A site built mostly from loops, with acidic side chains, exposed backbone and nonpolar residues side by side, asks one binding face to accommodate several kinds of chemistry. That was the problem posed by this target, a ricin B lectin domain-containing protein from Rhizopogon.

Target sequence: MSAFPSSGVYAIKFVKLGCYAAIPKGENILEGLYRTMEPVAIKWELKYVDESTDERVCTLTDIDSEDCLGVASVQSNMPVQRMSPTQEWKLKRTDEGFAIYQVANDITYAWSLSQAGEPVLISESMPLQSWAFE

Starting minibinder, 86 residues: MSFEEVLAEAKKMVKFKELVKRLYEEGIELSEEEAEEIRETFRHYSDVMYVQIAKLSPEEQAKMADYKAQFLELKAIYHALIRRAQ

Co-folded model of the target and the binder:
Amino acid sequence: MSAFPSSGVYAIKFVKLGCYAAIPKGENILEGLYRTMEPVAIKWELKYVDESTDERVCTLTDIDSEDCLGVASVQSNMPVQRMSPTQEWKLKRTDEGFAIYQVANDITYAWSLSQAGEPVLISESMPLQSWAFE
Amino acid sequence: MSFEEVLAEAKKMVKFKELVKRLYEEGIELSEEEAEEIRETFRHYSDVMYVQIAKLSPEEQAKMADYKAQFLELKAIYHALIRRAQ
Repeated sequence: MSAFPSSGVYAIKFVKLGCYAAIPKGENILEGLYRTMEPVAIKWELKYVDESTDERVCTLTDIDSEDCLGVASVQSNMPVQRMSPTQEWKLKRTDEGFAIYQVANDITYAWSLSQAGEPVLISESMPLQSWAFE
Repeated sequence: MSFEEVLAEAKKMVKFKELVKRLYEEGIELSEEEAEEIRETFRHYSDVMYVQIAKLSPEEQAKMADYKAQFLELKAIYHALIRRAQ
């Protein structure tokens, strides 16, 4: 069982495939990409809103552009993307890392990736997928 | 966006794909301004095909399957074009 990451700057790895949450230069949609020499946004500042609660609530911000990650609407199959204003994400431990999610109407919508090269979506599907902060 | 609006934009996206394909296949060298226009246009269609489509009903999304396939073709050619321009 992993300790929650401290506030800081991380690459965010999809544990199942070993690819990373990244946005190609000039684009807005977060995708699962293997590390390349291409210019991508891949380093995210994790900043907790309130560390005094059992709910680990944070923001995720591109260190270069300062754009935050969010969703246009909290519903299944919505891609995670650059958004304004800042949105909050919750972290929950999984067996292999962390789920990253938002809640609407008591439904958990967590980051979900089918395969590399595709958008990272939010999804209510189970089981929760694991992400690692590196 | 309504389904009708998404469909209209998807048809424009197919035309944009043909332009990007021609630029790539003919070896056209893009100015920085031209490259930025291409990137901006791609971002627009990426929003339509990933974000706006997700807001449609499942039935409406199913009707867009051919256009989603064409968008994936555009995406591949777009990345090849932009990478060459760097």

All structures, and all effects on binding, were computed rather than measured.

The starting design, the first reference, engaged the target through helices 2 and 3. On helix 2, binder F42 and R43 met the target's G26–E27 loop, while binder Y50, V51, A54 and K55 covered target I29, M78, P79 and P119. On helix 3, binder K75, H79 and R83 faced target glutamates.

## Candidate 1

V to S at position 51, A to P at 54 and K to E at 75 likely disfavored complex formation strongly. No reliable pose emerged. In the reference, binder V51 and A54 rested on target P79 and M78, and binder K75 formed a salt bridge with target E31. Charge reversal could have repelled that glutamate, and proline could have distorted helix 2.

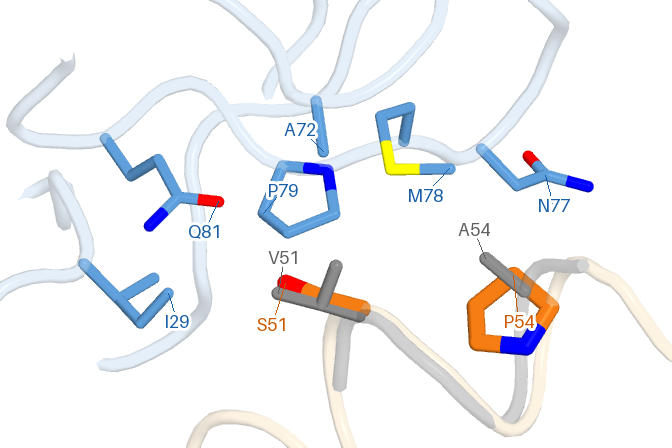
V to S at 51 and A to P at 54, overlaid on the reference pose near target M78 and P79, with old side chains gray, new ones orange and target residues blue. Dashes in these pictures mark polar contacts in a single prediction; the text counts only contacts that most of the models share.

## Candidate 2

As a result of F to Y at position 42 and R to T at 43, predicted affinity decreased. Binder Y42 kept the packing against target E27 and added a hydrogen bond, but T43 lost the arginine's contacts, including its hydrogen bond to the target G26 backbone. Gains elsewhere, among them a bond from binder Y78 to that backbone, apparently did not compensate.

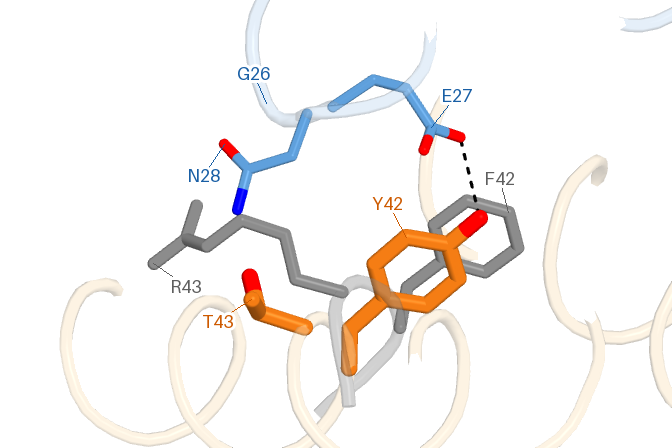
R to T at 43 and F to Y at 42, beside target G26, E27 and N28.

## Candidate 3

For R to K at position 39, V to M at 51 and K to R at 55, the direction of predicted binding was sharply downward. The binder could not be placed with confidence. Its R39 had grazed target G26, and its V51 and K55 had lain against target P79 and M78. With both charges conserved, crowding by the longer methionine was a plausible but unproven cause.

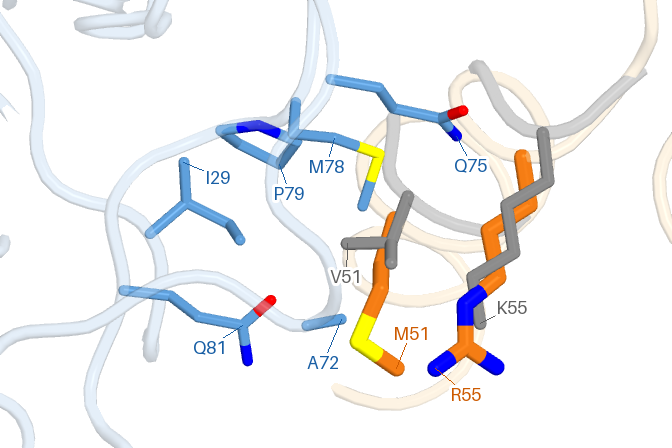
V to M at 51 and K to R at 55, near target Q75, M78 and P79.

## Candidate 4

In silico, R to H at position 43, S to N at 46 and A to S at 54 lowered affinity greatly. The pose was too uncertain to assign new contacts. Histidine may have failed to replace the arginine's bond to target G26, and serine added polarity where alanine had met target M78. Binder S46 had only brushed target I29.

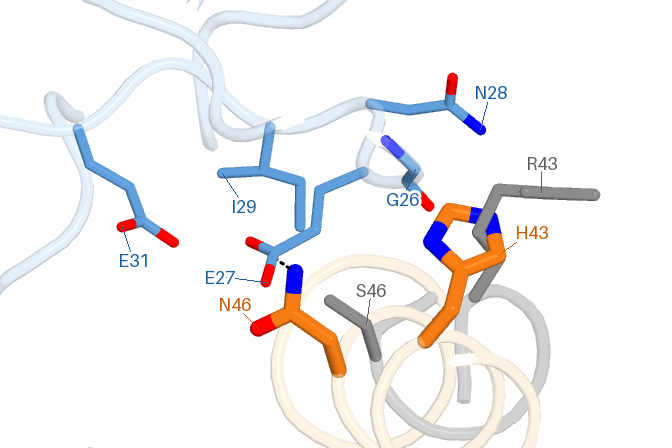
R to H at 43 and S to N at 46, near target G26, E27 and I29.

## Candidate 5

The variant with R to Y at position 43 and Y to W at 50 had much lower predicted affinity than the reference. Binder W50 extended its packing from target I29 and P119 to P79 and L121, and binder Q61 gained a hydrogen bond to target N77. Binder Y43 lay along target G26, E27 and N28 but lacked the backbone hydrogen bond. Wider contact may have been a poor substitute for that specific interaction.

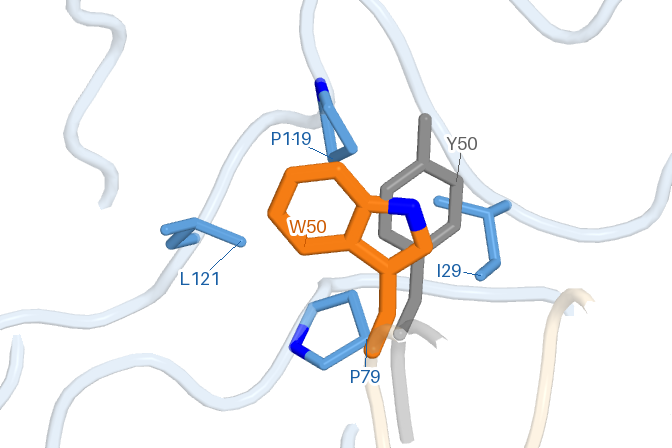
Y to W at 50, among target I29, P79, P119 and L121.

## Candidate 6

K to F at position 55, Y to L at 78 and H to R at 79 likely favored complex formation. Where lysine had packed against target M78 alone, F55 also covered target S73 and Q75. Binder R79 replaced a hydrogen bond to target E27 with salt bridges to both E27 and E31, while binder L78 made no lasting contact. A broad ring on an uncharged patch and a cation between carboxylates both made chemical sense, though neither was tested alone. This candidate became the reference.

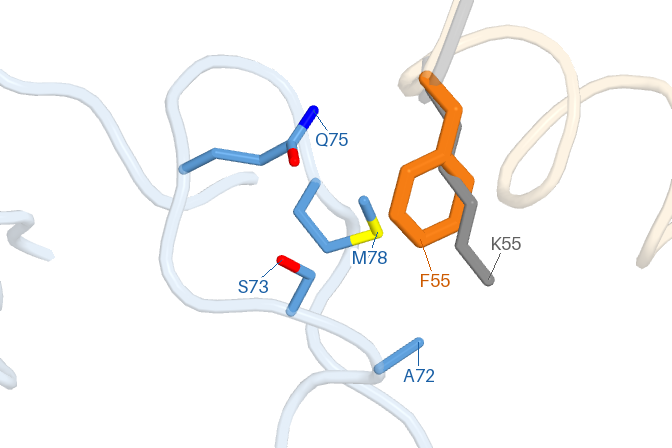
K to F at 55, beside target A72, S73, Q75 and M78.

## Candidate 7

After S to A at position 46, F to K at 55 and L to K at 72, predicted affinity roughly held. Binder residue 46 still only skimmed target I29, and packing at 55 shrank back to target M78. Binder K72, at a previously unengaged position, formed a salt bridge with target E118, and binder Y50 and A54 gained some packing. Gains and losses may have cancelled, and the reference was kept.

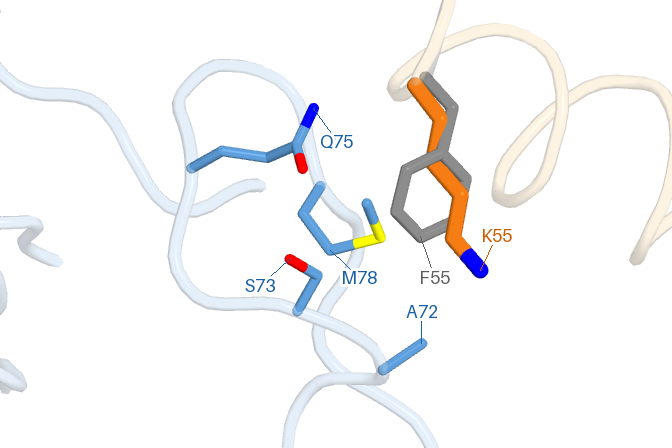
F to K at 55, beside target A72, S73, Q75 and M78.

## Candidate 8

For S to A at position 46 and L to Y at 78, the direction of predicted binding was upward. The contacts did not explain it: residue 46 lost its faint touch on target I29, and the restored Y78 only just reached target E27. Alanine's preference for helices might have steadied helix 2. This became the reference, carrying A46, F55 and R79 forward with the original Y78.

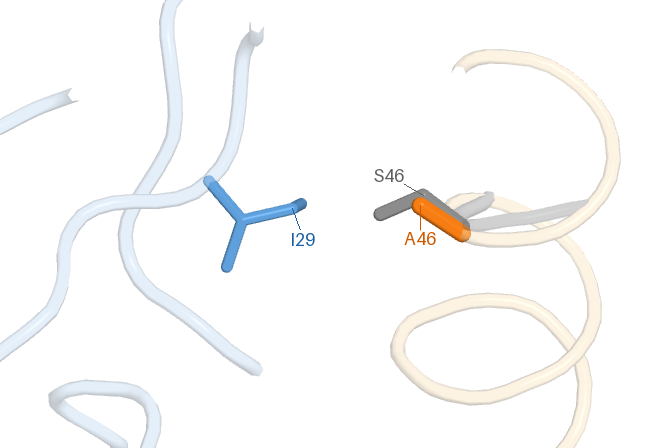
S to A at 46, near target I29.

## Candidate 9

In silico, K to L at position 75, Y to S at 78 and R to Y at 79 lowered affinity steeply, leaving no dependable pose. Binder K75 had bonded to target E31 and the G117 backbone, and binder R79 had bridged target E27 and E31. Removing both positive charges from this acidic patch seemed a likelier cause than losing the marginal contact of binder Y78.

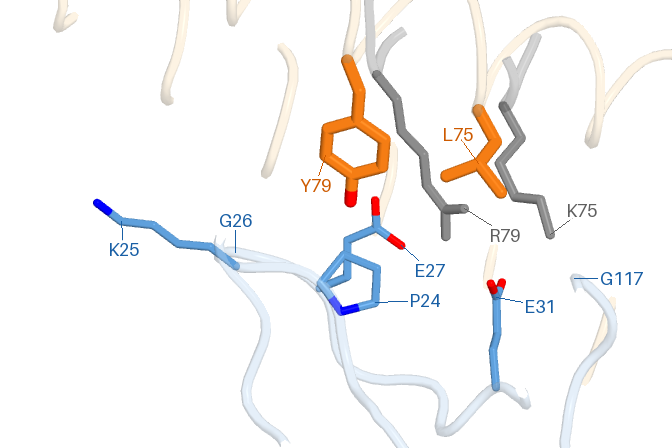
R to Y at 79 and K to L at 75, overlaid on the reference pose near target E27, E31 and G117.

## Candidate 10

The variant with Y to D at position 50, V to D at 51 and K to G at 75 fell far below the reference in predicted affinity. Its placement was unresolved. Aspartates are costly to strip of water and probably suited target I29, P79 and P119 poorly, while glycine had no side chain to pair with target E31.

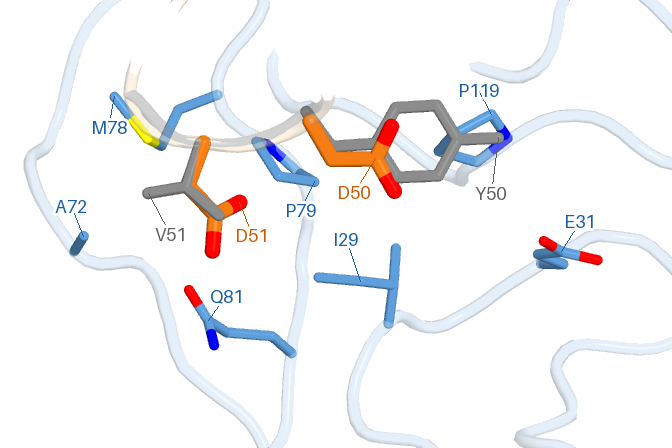
Y to D at 50 and V to D at 51, overlaid on the reference pose near target I29, P79 and P119.

## Candidate 11

V to Y at position 51 and A to T at 54 likely disfavored complex formation by a wide margin. Binder Y51 packed against target A72 and M78 instead of P79. Binder T54 lost the backbone hydrogen bond to target Q75, and the unchanged F55 came away from target S73 and Q75. The added bulk appeared to unseat this stretch of helix 2.

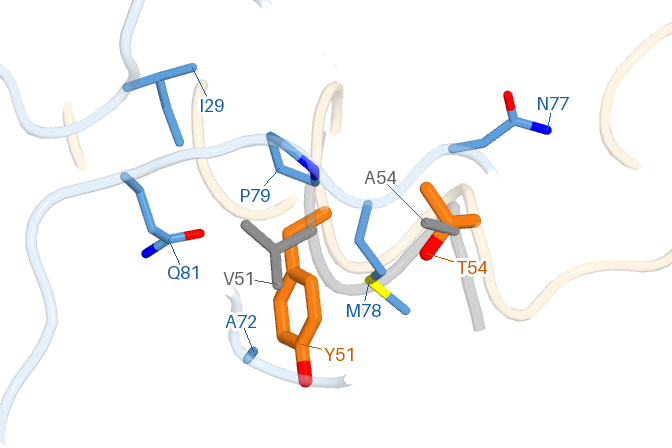
V to Y at 51 and A to T at 54, near target A72, N77, M78 and P79.

## Candidate 12

As a result of Y to G at position 50 and F to Q at 55, computed affinity decreased. Glycine gave up the packing on target I29 and P119, and glutamine only skimmed the surface that phenylalanine had covered. Loss of aromatic packing was the probable cost.

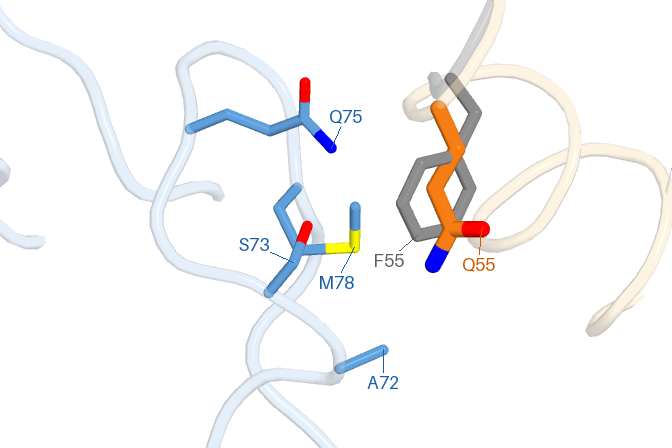
F to Q at 55, beside target A72, S73, Q75 and M78.

## Candidate 13

For V to W at position 51 and R to A at 83, predicted binding moved far downward, and no trustworthy pose was found. Tryptophan may have been too large for valine's place against target P79. Alanine also could not keep the salt bridge from binder R83 to target E38, so either mutation could have been responsible.

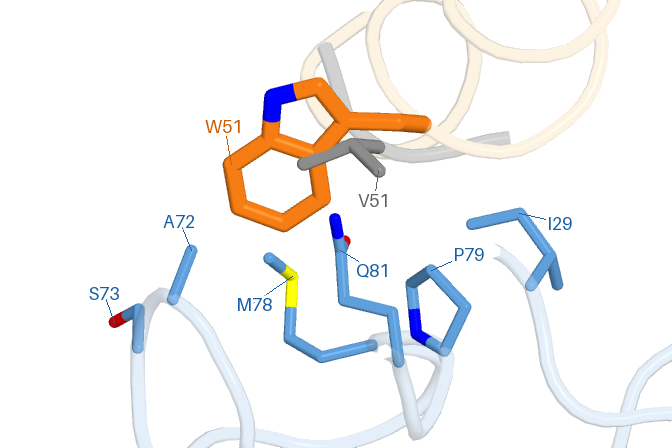
V to W at 51, near target A72, M78 and P79.

## Candidate 14

In silico, Y to R at position 78 and Q to N at 86 reduced affinity greatly. Binder R78 turned a glancing contact with target E27 into a salt bridge. The binder's terminal residue lost its light touch on target P39, and binder F55 no longer packed against target Q75. These modest changes did not account for so large a drop.

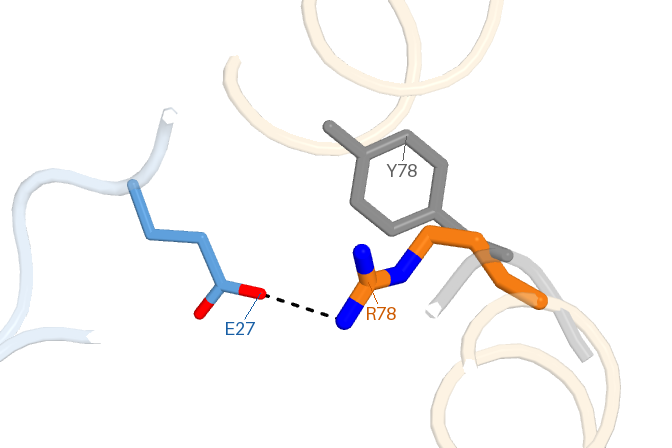
Y to R at 78, beside target E27.

## Candidate 15

The variant with R to N at position 43 and K to R at 75 about matched the reference in predicted affinity. Binder N43 gave up packing but kept the hydrogen bond to target G26, against which binder R39 now rested. Binder R75 reproduced lysine's bonds to target E31 and G117. Preserving the polar interactions seemed sufficient, and the reference stayed unchanged.

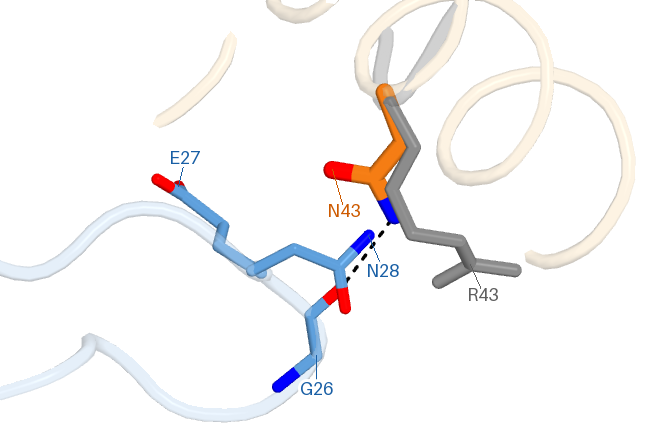
R to N at 43, beside target G26, E27 and N28.

## Candidate 16

F to S at position 42 and A to S at 54 likely disfavored complex formation heavily. Binder S42 lost the packing on target E27, although binder Y78 now engaged that glutamate. Binder S54 kept alanine's contacts and added a hydrogen bond to the target N77 backbone. The missing ring was the visible loss, but a penalty for the hydroxyl at 54 could not be excluded.

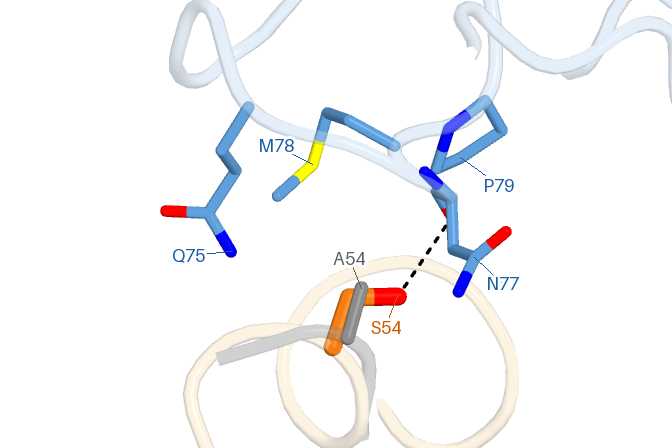
A to S at 54, near target Q75, N77, M78 and P79.

## The resulting design

Candidate 8 was the best overall, with far stronger predicted binding than the start. Its net mutations were S to A at position 46, K to F at 55 and H to R at 79, and its interface was modelled with confidence.

Final sequence: MSFEEVLAEAKKMVKFKELVKRLYEEGIELSEEEAEEIRETFRHYADVMYVQIAFLSPEEQAKMADYKAQFLELKAIYRALIRRAQ

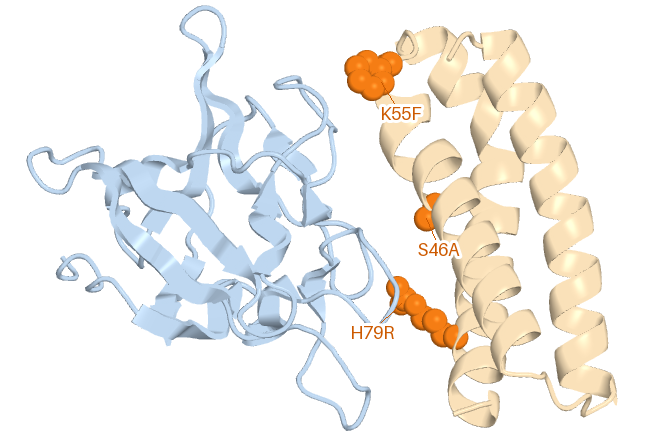
The whole final complex, with the target pale blue, the binder pale orange and side chains that differ from the start as orange spheres.

On binder helix 3, the predictions favored positive side chains at 75, 79 and 83, facing target E27, E31 and E38. Lysine or arginine served at 75, whereas every candidate lacking that charge fared badly. Extra salt bridges from 72 or 78 came with no net gain.

On binder helix 2, they favored aromatic rings at 42, 50 and 55, against target E27, I29 and P119, and the patch around M78, respectively. Position 43 did best with a donor that reached the target G26 backbone, either arginine or asparagine. Compact nonpolar residues suited 51 and 54, and alanine at 46 with tyrosine at 78 helped as a pair despite little direct contact.

Because mutations always came in groups, these assignments remained inferences. Within that limit, the predictions argued against replacing binder V51 or A54 with anything larger or more polar, putting acids against the target's nonpolar patch, or stripping the cations that faced its glutamates.